# Fitting a nanobody to a Pseudomonas WbqC protein

This site on a WbqC family protein from Pseudomonas mixes aromatic rings with arginines and polar amides. A binder has to cover the greasy surfaces while offering the polar groups something in return for the water they lose.

The target sequence: MSQALTLKVCAPATDQQRRIALMQPYLLPYLGYFQLIAAVDCFVIYDNVQFIKNGWIERNRYLLGQEPKWFRVSLTKGSHTEQIMEKRIAETFDPGDILNKLSFAYRRAPHAPRMLAWLEALLVEPASSIAELNERILRACCSLIGLQTPIIRSSDLSICSDSRAQGRVLEVVQACAGTRYLNPFNGAHLYQAEAFQQAGICLELLKATLPDYRQGDGEQPFVPGLSILDALMYNDAQVVGAWAKQGEIVRA

The starting nanobody: EVQLVESGGGLVQPGGSLTLSCAASGFTVSGQRIAWYRQAPGKKRELVAFIDRFDITEYMDSVKGRFTISRDNAKNSVYLQMNSLRAEDTAVYYCAAYLASLGETSWGQGTLVTVSS

Predicted starting complex, target first:
């Protein structure tokens, strides 16, 4: 367990290196999310943690003119203790509310007809929870842009403890036989490096590399932080896939 | 360890201003959802404002136009500028970080704001 700092910090010297990421299931997330997926050997959907509304699970942003706007999946009301996997889609949710907004906003985008048809097929299929819908869409995005990373749910792992926070993250990585945990760079200080070292897991950080592609008429400043849909509306899926494979991994 | 420390509360007259600070340690505020909550005596804790990973801000209706949330990555801090204060703004104000990779919310200890003549 408590190996020499040199071994843990520097270099697991074997072909046993297995990189894991763990992220909540966001709705049509931004390109940087897919950079994380592309960079790991197994991507774990963190569906058994608290749902917080007005984040990125039930909504994301698209671009109308020069203005970011929200599209949203309507959810049932529930307790503040509900987990993401328990959060149900409201019977009143109408996929047309999303599709009509995107159709108008992207009416001049070269890939809009394909992307709208693709999204419609995903949204009209019934889903029991927002986590199920988001997983379906996430897998479809990966397939579309050529990412092959295995995706699993944290709720499917056989973790018998009541661990929380960093302890749960470590147990998830261990359950996946992980030796490296890759976190987004902006989350760098959420984890005590010593706890990862004691568990024999190298903590790594992903610095996203996000292109400023042409949006809209191409005459406007680039608006970052949008759903991957924005990138897919304006670019071939293969190009977006190449961008998803970029990013810089650094040690924490 | 993750810690949030609020400061800047105090007594202020109606119409006055205060700036609350939330200093974070154990994580970087950059790229995190940070929120201010408040709790008046005998009332539920309520969300006042938040700033998300892309610096998009949202506010409860009664504070829109009066309060501004901001982030200073260099100081690893989040601020709540409170202007045109009213008696109903009297509460203990809490800073909270939703640490999505941990699946938990970390809370500060709170700072008291009293708006009184």
């Amino acid at each position: 367990m408590s190996q020499a700092l040199t071994l843990k910090v520097c270099a697991p010297a074997t072909d046993q290196q297995r990189r894991i990421a763990l992220m909540q299931p966001y709705l049509l997330p931004y390109l940087g999310y897919f950079q994380l997926i592309a960079a790991v050997d197994c991507f774990v959907i963190y569906d058994n943690v608290q749902f917080i509304k007005n984040g990125w699970i039930e909504r994301n942003r698209y671009l109308l003119g020069q203005e970011p706007k929200w599209f949203r999946v309507s959810l049932t009301k529930g307790s503040h203790t509900e987990q993401i996997m328990e959060k149900r889609i409201a019977e009143t949710f109408d996929p047309g509310d999303i599709l009509n907004k995107l159709s108008f906003a992207y009416r001049r985008a070269p890939h809009a007809p394909r992307m709208l048809a693709w999204l419609e097929a995903l949204l009209v299929e019934p889903a029991s929870s927002i986590a199920e819908l988001n997983e379906r869409i996430l897998r479809a995005c990966c397939s579309l842009i050529g990412l092959q990373t295995p995706i699993i749910r944290s709720s499917d792992l056989s973790i018998c403890s009541d661990s929380r926070a960093q302890g749960r993250v470590l147990e998830v990585v261990q359950a996946c036989a992980g030796t490296r945990y890759l976190n987004p760079f902006n989350g760098a200080h959420l984890y005590q490096a010593e706890a990862f070292q004691q568990a024999g897991i190298c903590l790594e950080l992903l610095k996203a590399t996000l292109p400023d592609y042409r949006q809209g008429d191409g005459e406007q400043p680039f608006v970052p932080g949008l759903s991957i849909l924005d990138a897919l509306m304006y670019n071939d899926a293969q190009v977006v896939g190449a961008w998803a494979k970029q990013g810089e991994i650094v040690r924490a | 360890e993750v810690q949030l420390v609020e400061s800047g509360g105090g007594l202020v007259q109606p119409g006055g201003s205060l700036t609350l600070s939330c200093a974070a340690s154990g994580f970087t505020v950059s790229g995190q959802r940070i929120a201010w909550y408040r709790q008046a005596p005998g009332k539920k804790r309520e969300l006042v404002a938040f700033i998300d990973r892309f610096d998009i801000t949202e506010y409860m209706d009664s504070v829109k136009g009066r309060f501004t949330i901001s982030r200073d990555n260099a100081k690893n801090s989040v601020y709540l500028q409170m202007n045109s204060l009213r008696a109903e703004d009297t509460a203990v104000y809490y800073c909270a970080a939703y640490l999505a990779s941990l699946g938990e919310t970390s809370w500060g200890q709170g700072t008291l704001v009293t708006v009184s003549s």

Numbering runs sequentially along each chain and follows no antibody scheme. All structures and changes in binding here come from computation, not experiment. Each mutant is made from and compared with the working design, the best so far.

## E104→M

The binder's E104, in CDR3, forms a salt bridge with target R164. Is predicted binding gained or reduced with methionine?

Greatly reduced, and glutamate stays. The mutant has no reliable modelled position on the target, plausibly because a neutral side chain cannot replace the charge pair.

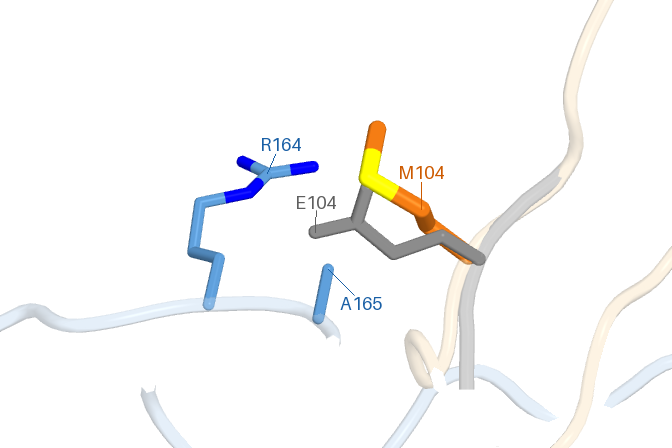
E104→M overlaid on the earlier pose, with the old side chain gray, the new one orange, and target R164 and A165 blue. Throughout, dashed lines are the polar contacts of just the one model drawn; the description keeps to bonds found in a majority of the models.

## Y98→A and L102→Y

In CDR3, Y98 hydrogen-bonds to target Q24 and rests on I52, while L102 lies against target A165, Q166 and Y191. How do alanine and tyrosine here affect recognition?

Predicted recognition suffers badly, so both are dropped. No convincing complex emerges, and either substitution could be responsible.

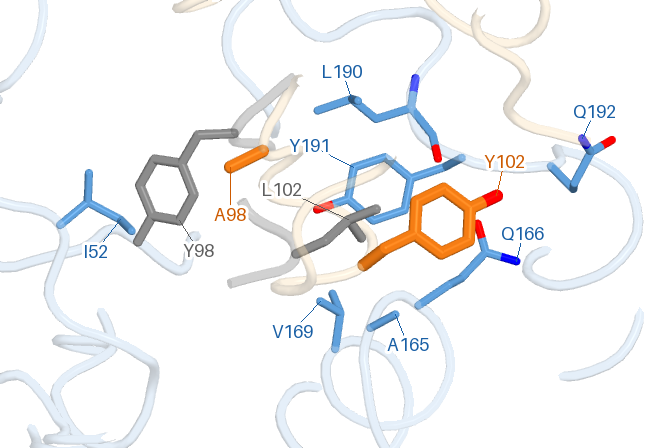
Y98→A and L102→Y overlaid on the earlier pose, near target I52, A165, Q166 and Y191.

## S101→D and L102→W

Next to L102, the binder's S101 touches and hydrogen-bonds to target Y191. What affinity change is expected from aspartate at 101 and tryptophan at 102?

A large predicted increase, and this becomes the working design. D101 hydrogen-bonds to target N183 and Y191, W102 bonds to Y191, and both reach target L190. Binder Y98, G103 and T105 gain contacts with target Q50, though binder Q32 and F54 lose some elsewhere. Extra hydrogen bonding and burial probably help, but neither substitution can be credited alone.

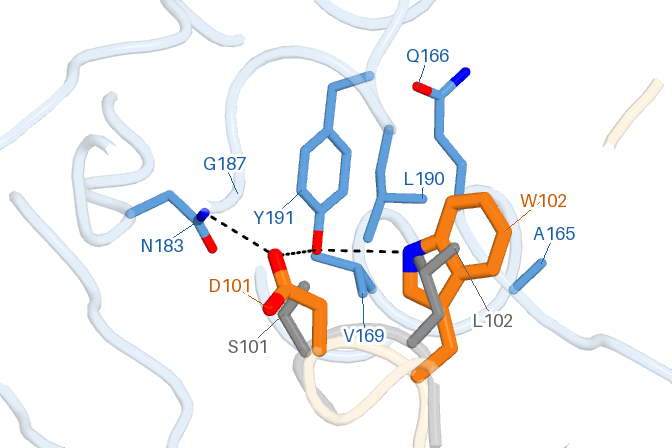
S101→D and L102→W among target Q166, N183, L190 and Y191.

## R53→M

R53, in CDR2, now only grazes target N186. Does methionine strengthen or weaken binding?

It weakens predicted binding, so arginine remains. M53 brushes target Y30 and N186, and binder T105 loses its backbone hydrogen bond to target Q50. The faint local contacts do not explain the decline.

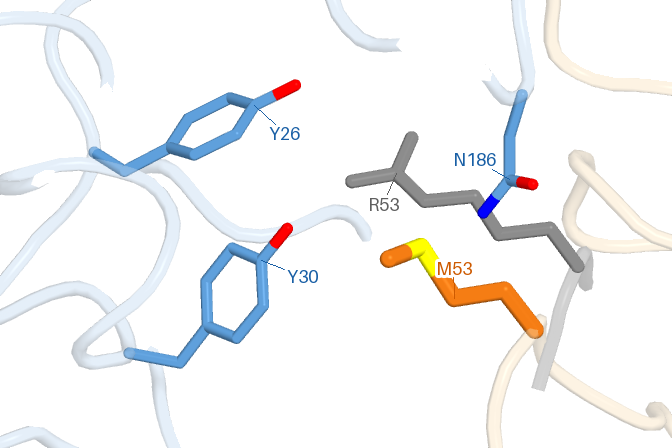
R53→M beside target Y26, Y30 and N186.

## D101→F

The binder's D101 bonds to target N183 and Y191 and sits against L190. What does phenylalanine do to recognition?

Predicted recognition deteriorates sharply, with no dependable binding geometry, and D101 is kept. Serine and aspartate are both compact and polar, so a bulky ring unable to make their hydrogen bonds probably fits poorly.

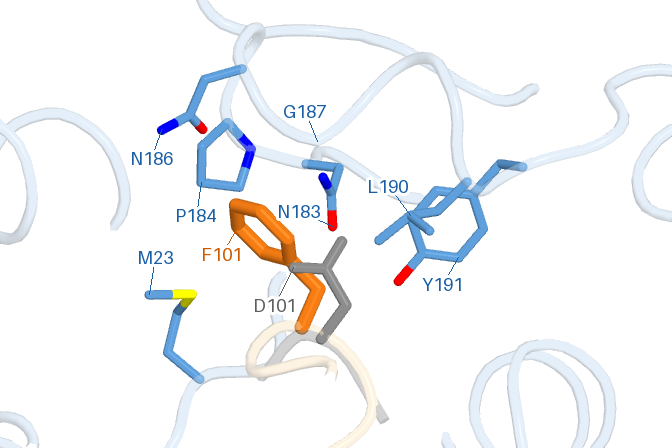
D101→F with target N183, L190 and Y191.

## T28→S

In CDR1, T28 leans on target H189. How is affinity expected to change with serine?

Hardly at all, and the working design keeps threonine. S28 preserves the contact and adds a backbone hydrogen bond to H189, suggesting that threonine's methyl group is dispensable.

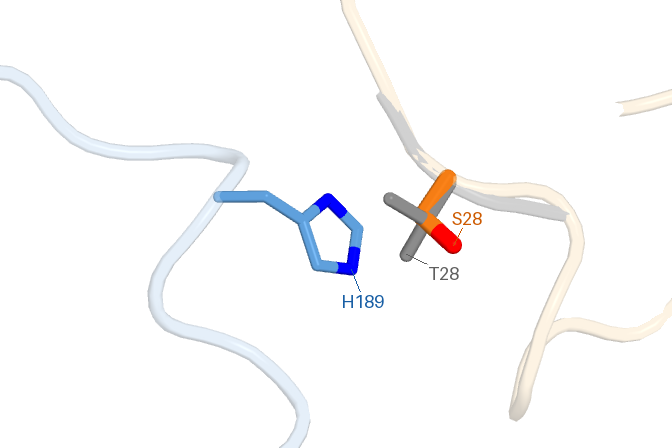
T28→S next to target H189.

## F27→G, R53→M, F54→W and Y98→V

Binder F27 skims target H189 and L190, and R53 skims N186. Binder F54 rests on target W56, while Y98 engages Q24, Q50 and I52. Is binding gained or reduced by replacing all four?

Predicted binding falls steeply, and the set is discarded. No trustworthy complex shows why, though R53→M is already unfavorable alone and valine lacks tyrosine's reach and hydroxyl.

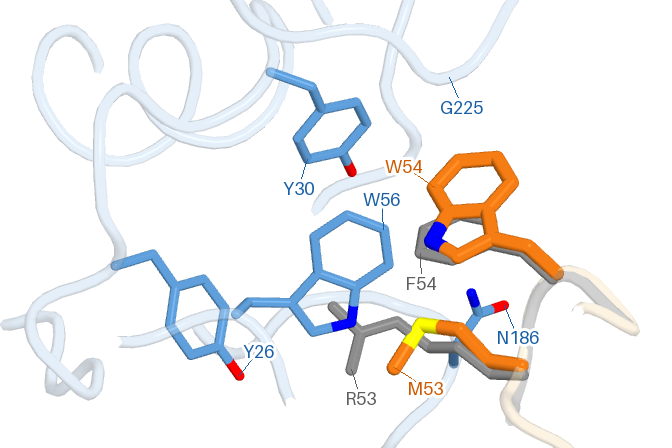
F54→W and R53→M overlaid on the earlier pose, near target Y30, W56 and N186.

## T28→P, Q32→N, F54→L and W102→F

The binder's T28 meets target H189, Q32 in CDR1 brushes L190, and F54 meets W56. Binder W102 covers target A165, Q166, L190 and Y191. How does recognition respond to these substitutions?

It is predicted to improve, and all four carry forward. P28 and L54 keep their predecessors' partners, and N32 hydrogen-bonds to target H189. F102 gives up the hydrogen bond to target Y191 but reaches V169, while binder E104 gains a bond to the backbone of target A165. A snugger CDR3 and the new CDR1 bond may both contribute.

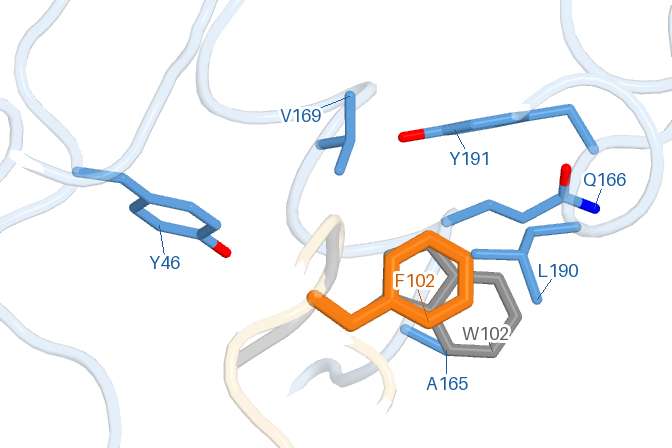
W102→F among target A165, Q166, V169, L190 and Y191.

## P28→L and G103→Y

Binder P28 touches target H189, and G103 makes a backbone-to-backbone hydrogen bond with target Q50. What should leucine and tyrosine do to affinity?

A large decrease is predicted, with no settled complex, and neither is adopted. The loop may need glycine's small size or flexibility, although this pair does not isolate that effect.

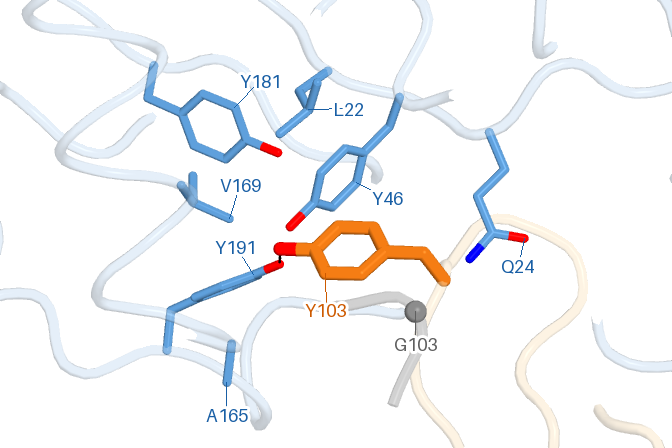
G103→Y near target Q24, Y46, V169 and Y191.

## F50→W and Y98→W

F50, in CDR2, lies against target N54, while binder Y98 bonds to target Q24 and Q50. Do larger rings gain or lose binding?

They lose heavily in the prediction, so the working design stands. The mutant cannot be placed reliably; crowding or loss of the tyrosine hydroxyl could be why.

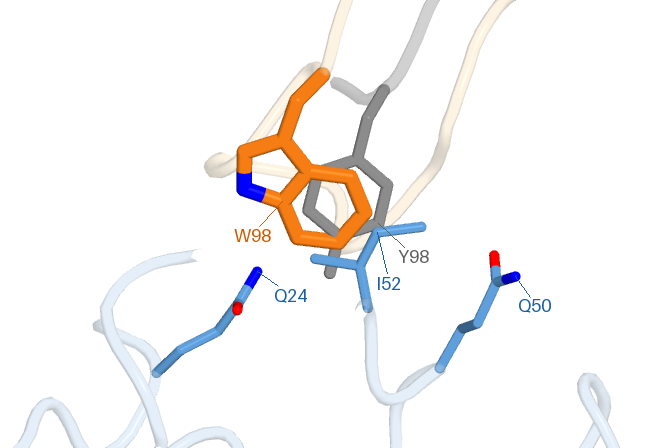
Y98→W beside target Q24, Q50 and I52.

## P28→I, D52→N, R53→I and L54→F

Binder P28 contacts target H189. In CDR2, D52 grazes target W56, L54 presses against it, and R53 has no lasting partner. What is this combination's effect on recognition?

Modelled recognition suffers, and the mutant is set aside. Its contacts are nearly unchanged, with I28 even adding a backbone hydrogen bond to H189, so they leave the loss unexplained.

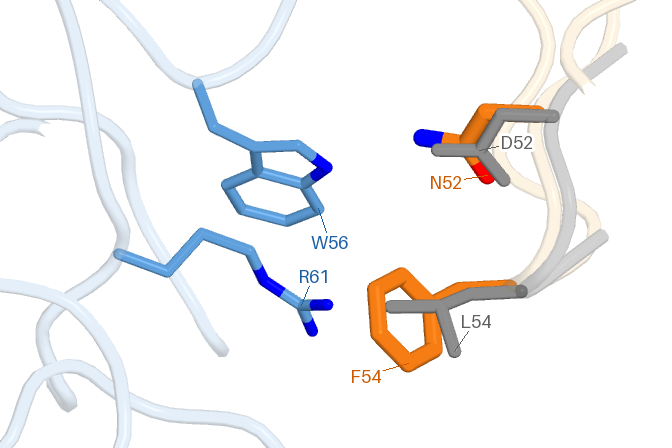
L54→F and D52→N with target W56 and R61.

## E104→S

The binder's E104 now pairs with target R164 and bonds to the backbone of A165. What is the expected affinity change with serine?

A decrease, so E104 stays. S104 loses both partners and merely brushes target Q50. Together with the methionine result, this suggests that the position needs glutamate's charge and reach.

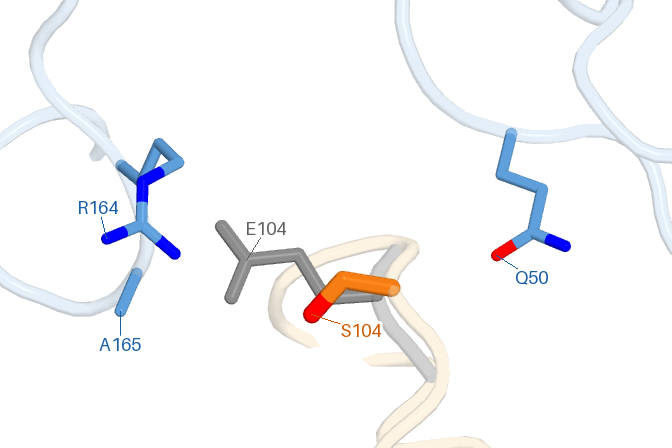
E104→S with target Q50, R164 and A165.

## P28→Y, F50→S, Y98→I and G103→T

Binder P28 and F50 touch target H189 and N54 respectively, while Y98 and G103 both bond to the backbone of target Q50. Does binding rise or fall when all four change?

Predicted binding falls a long way, and none is kept. No credible arrangement emerges, perhaps because both sets of contacts with Q50 are disturbed together.

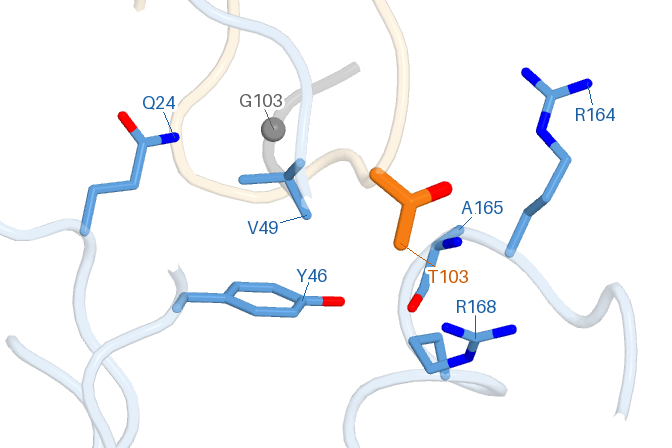
G103→T overlaid on the earlier pose, near target Y46, V49, R164 and A165.

## N32→Y, I56→W, E58→F and F102→Y

Binder N32 bonds to target H189, and F102 nestles by V169 and Y191. In CDR2, I56 touches target W56 and W70, and E58 pairs with target R59. How does recognition fare with these aromatic replacements?

Far worse in the prediction, leaving the working design unchanged. Without a reliable complex, added bulk and the missing salt bridge are only candidate explanations.

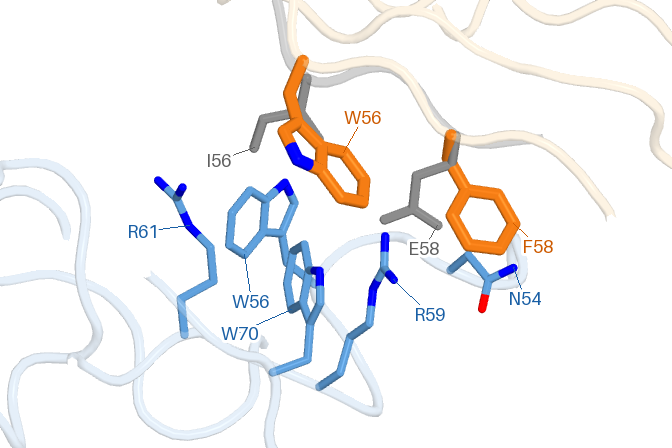
I56→W and E58→F overlaid on the earlier pose, near target W56, R59, R61 and W70.

## R53→E, L99→V, F102→S and T105→R

Binder R53 lacks a steady partner. In CDR3, L99 and F102 both contact target L190, and T105 hydrogen-bonds to target Q50. Which way is affinity expected to move?

Sharply down, so these are dropped too. The mutant's placement is uncertain, but shrinking two hydrophobic side chains plausibly uncovers the surface around L190.

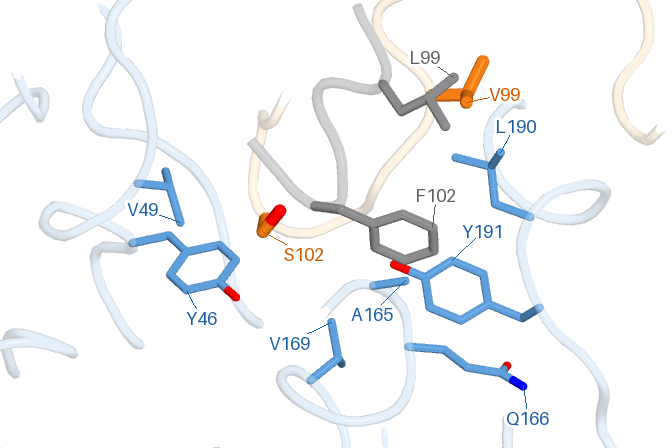
F102→S and L99→V overlaid on the earlier pose, near target V169, L190 and Y191.

## N32→Y, R33→T, L54→I and D101→A

In CDR1, N32 bonds to target H189 and R33 to the backbone of target K53 and N54. Binder L54 touches target W56, and D101 bonds to N183 and Y191. Is binding gained or reduced here?

Predicted binding is much reduced, and the mutant is rejected. Y32 still bonds to H189, but T33 holds nothing steadily, I54 shifts to target R61, and A101 makes only glancing contacts. Binder L99 also loses target L190. The missing hydrogen bonds at 33 and 101 are likely contributors.

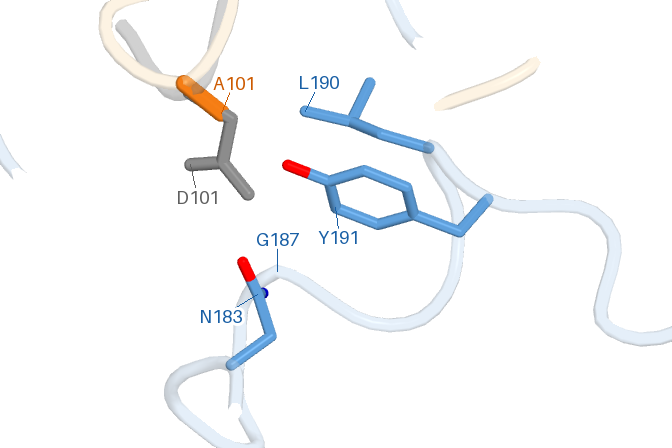
D101→A with target N183, G187, L190 and Y191.

## L99→F

The binder's L99 rests on target L190. How does phenylalanine affect recognition?

Predicted recognition improves, and F99 joins the working design. It keeps the L190 contact, while binder R33 gains target I52 and binder R53 hydrogen-bonds to N186. Y98 stops packing against target Q50. The larger ring may help by subtly reseating the binder's loops.

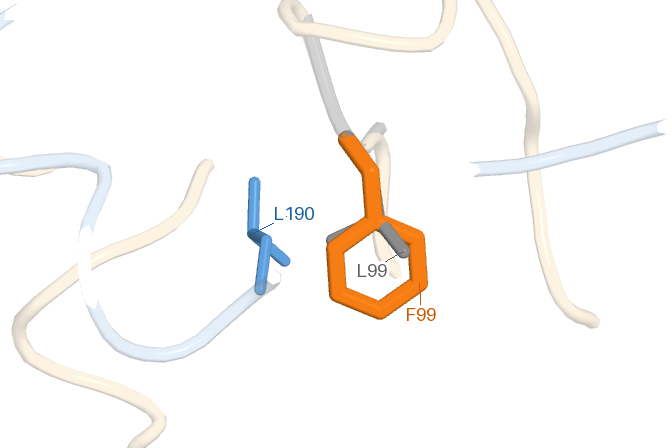
L99→F against target L190.

## What this target wants

The best design overall carries T28→P, Q32→N, F54→L, L99→F, S101→D and L102→F. It has a confidently modelled interface and is predicted to bind far better than the starting nanobody.

Its sequence: EVQLVESGGGLVQPGGSLTLSCAASGFPVSGNRIAWYRQAPGKKRELVAFIDRLDITEYMDSVKGRFTISRDNAKNSVYLQMNSLRAEDTAVYYCAAYFADFGETSWGQGTLVTVSS

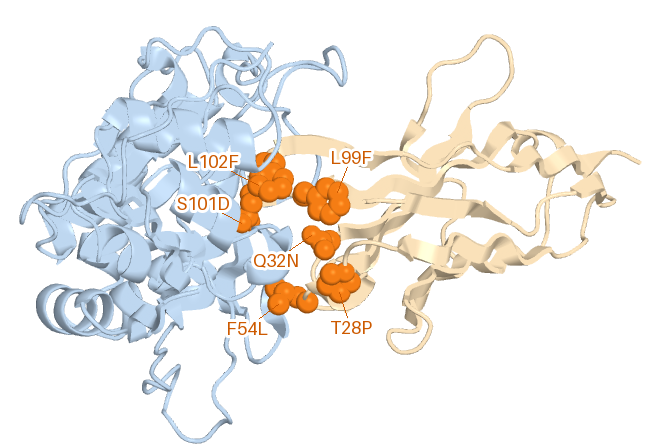
The whole complex, with the target pale blue, the binder pale orange, and side chains that differ from the start as orange spheres.

The predictions favor a CDR3 that combines hydrophobic cover with well-placed acids. Phenylalanines at 99 and 102 cover target L190 and its surroundings, D101 hydrogen-bonds to target N183 and Y191, and E104 pairs with target R164. Single substitutions support the choices at 99, 101 and 104. Binder Y98, G103 and T105 hold target Q50, though they are only ever changed alongside other residues.

Outside CDR3, the favored design sets P28 and N32 against target H189, R33 against the backbone of target K53 and N54, aliphatic L54 and I56 against target W56, and E58 opposite target R59.

The predictions argue against neutral replacements for binder E104, a bulky ring at 101, and methionine in place of R53, however idle that arginine looks. They also disfavor combinations that remove Y98, enlarge G103 or strip several polar contacts at once.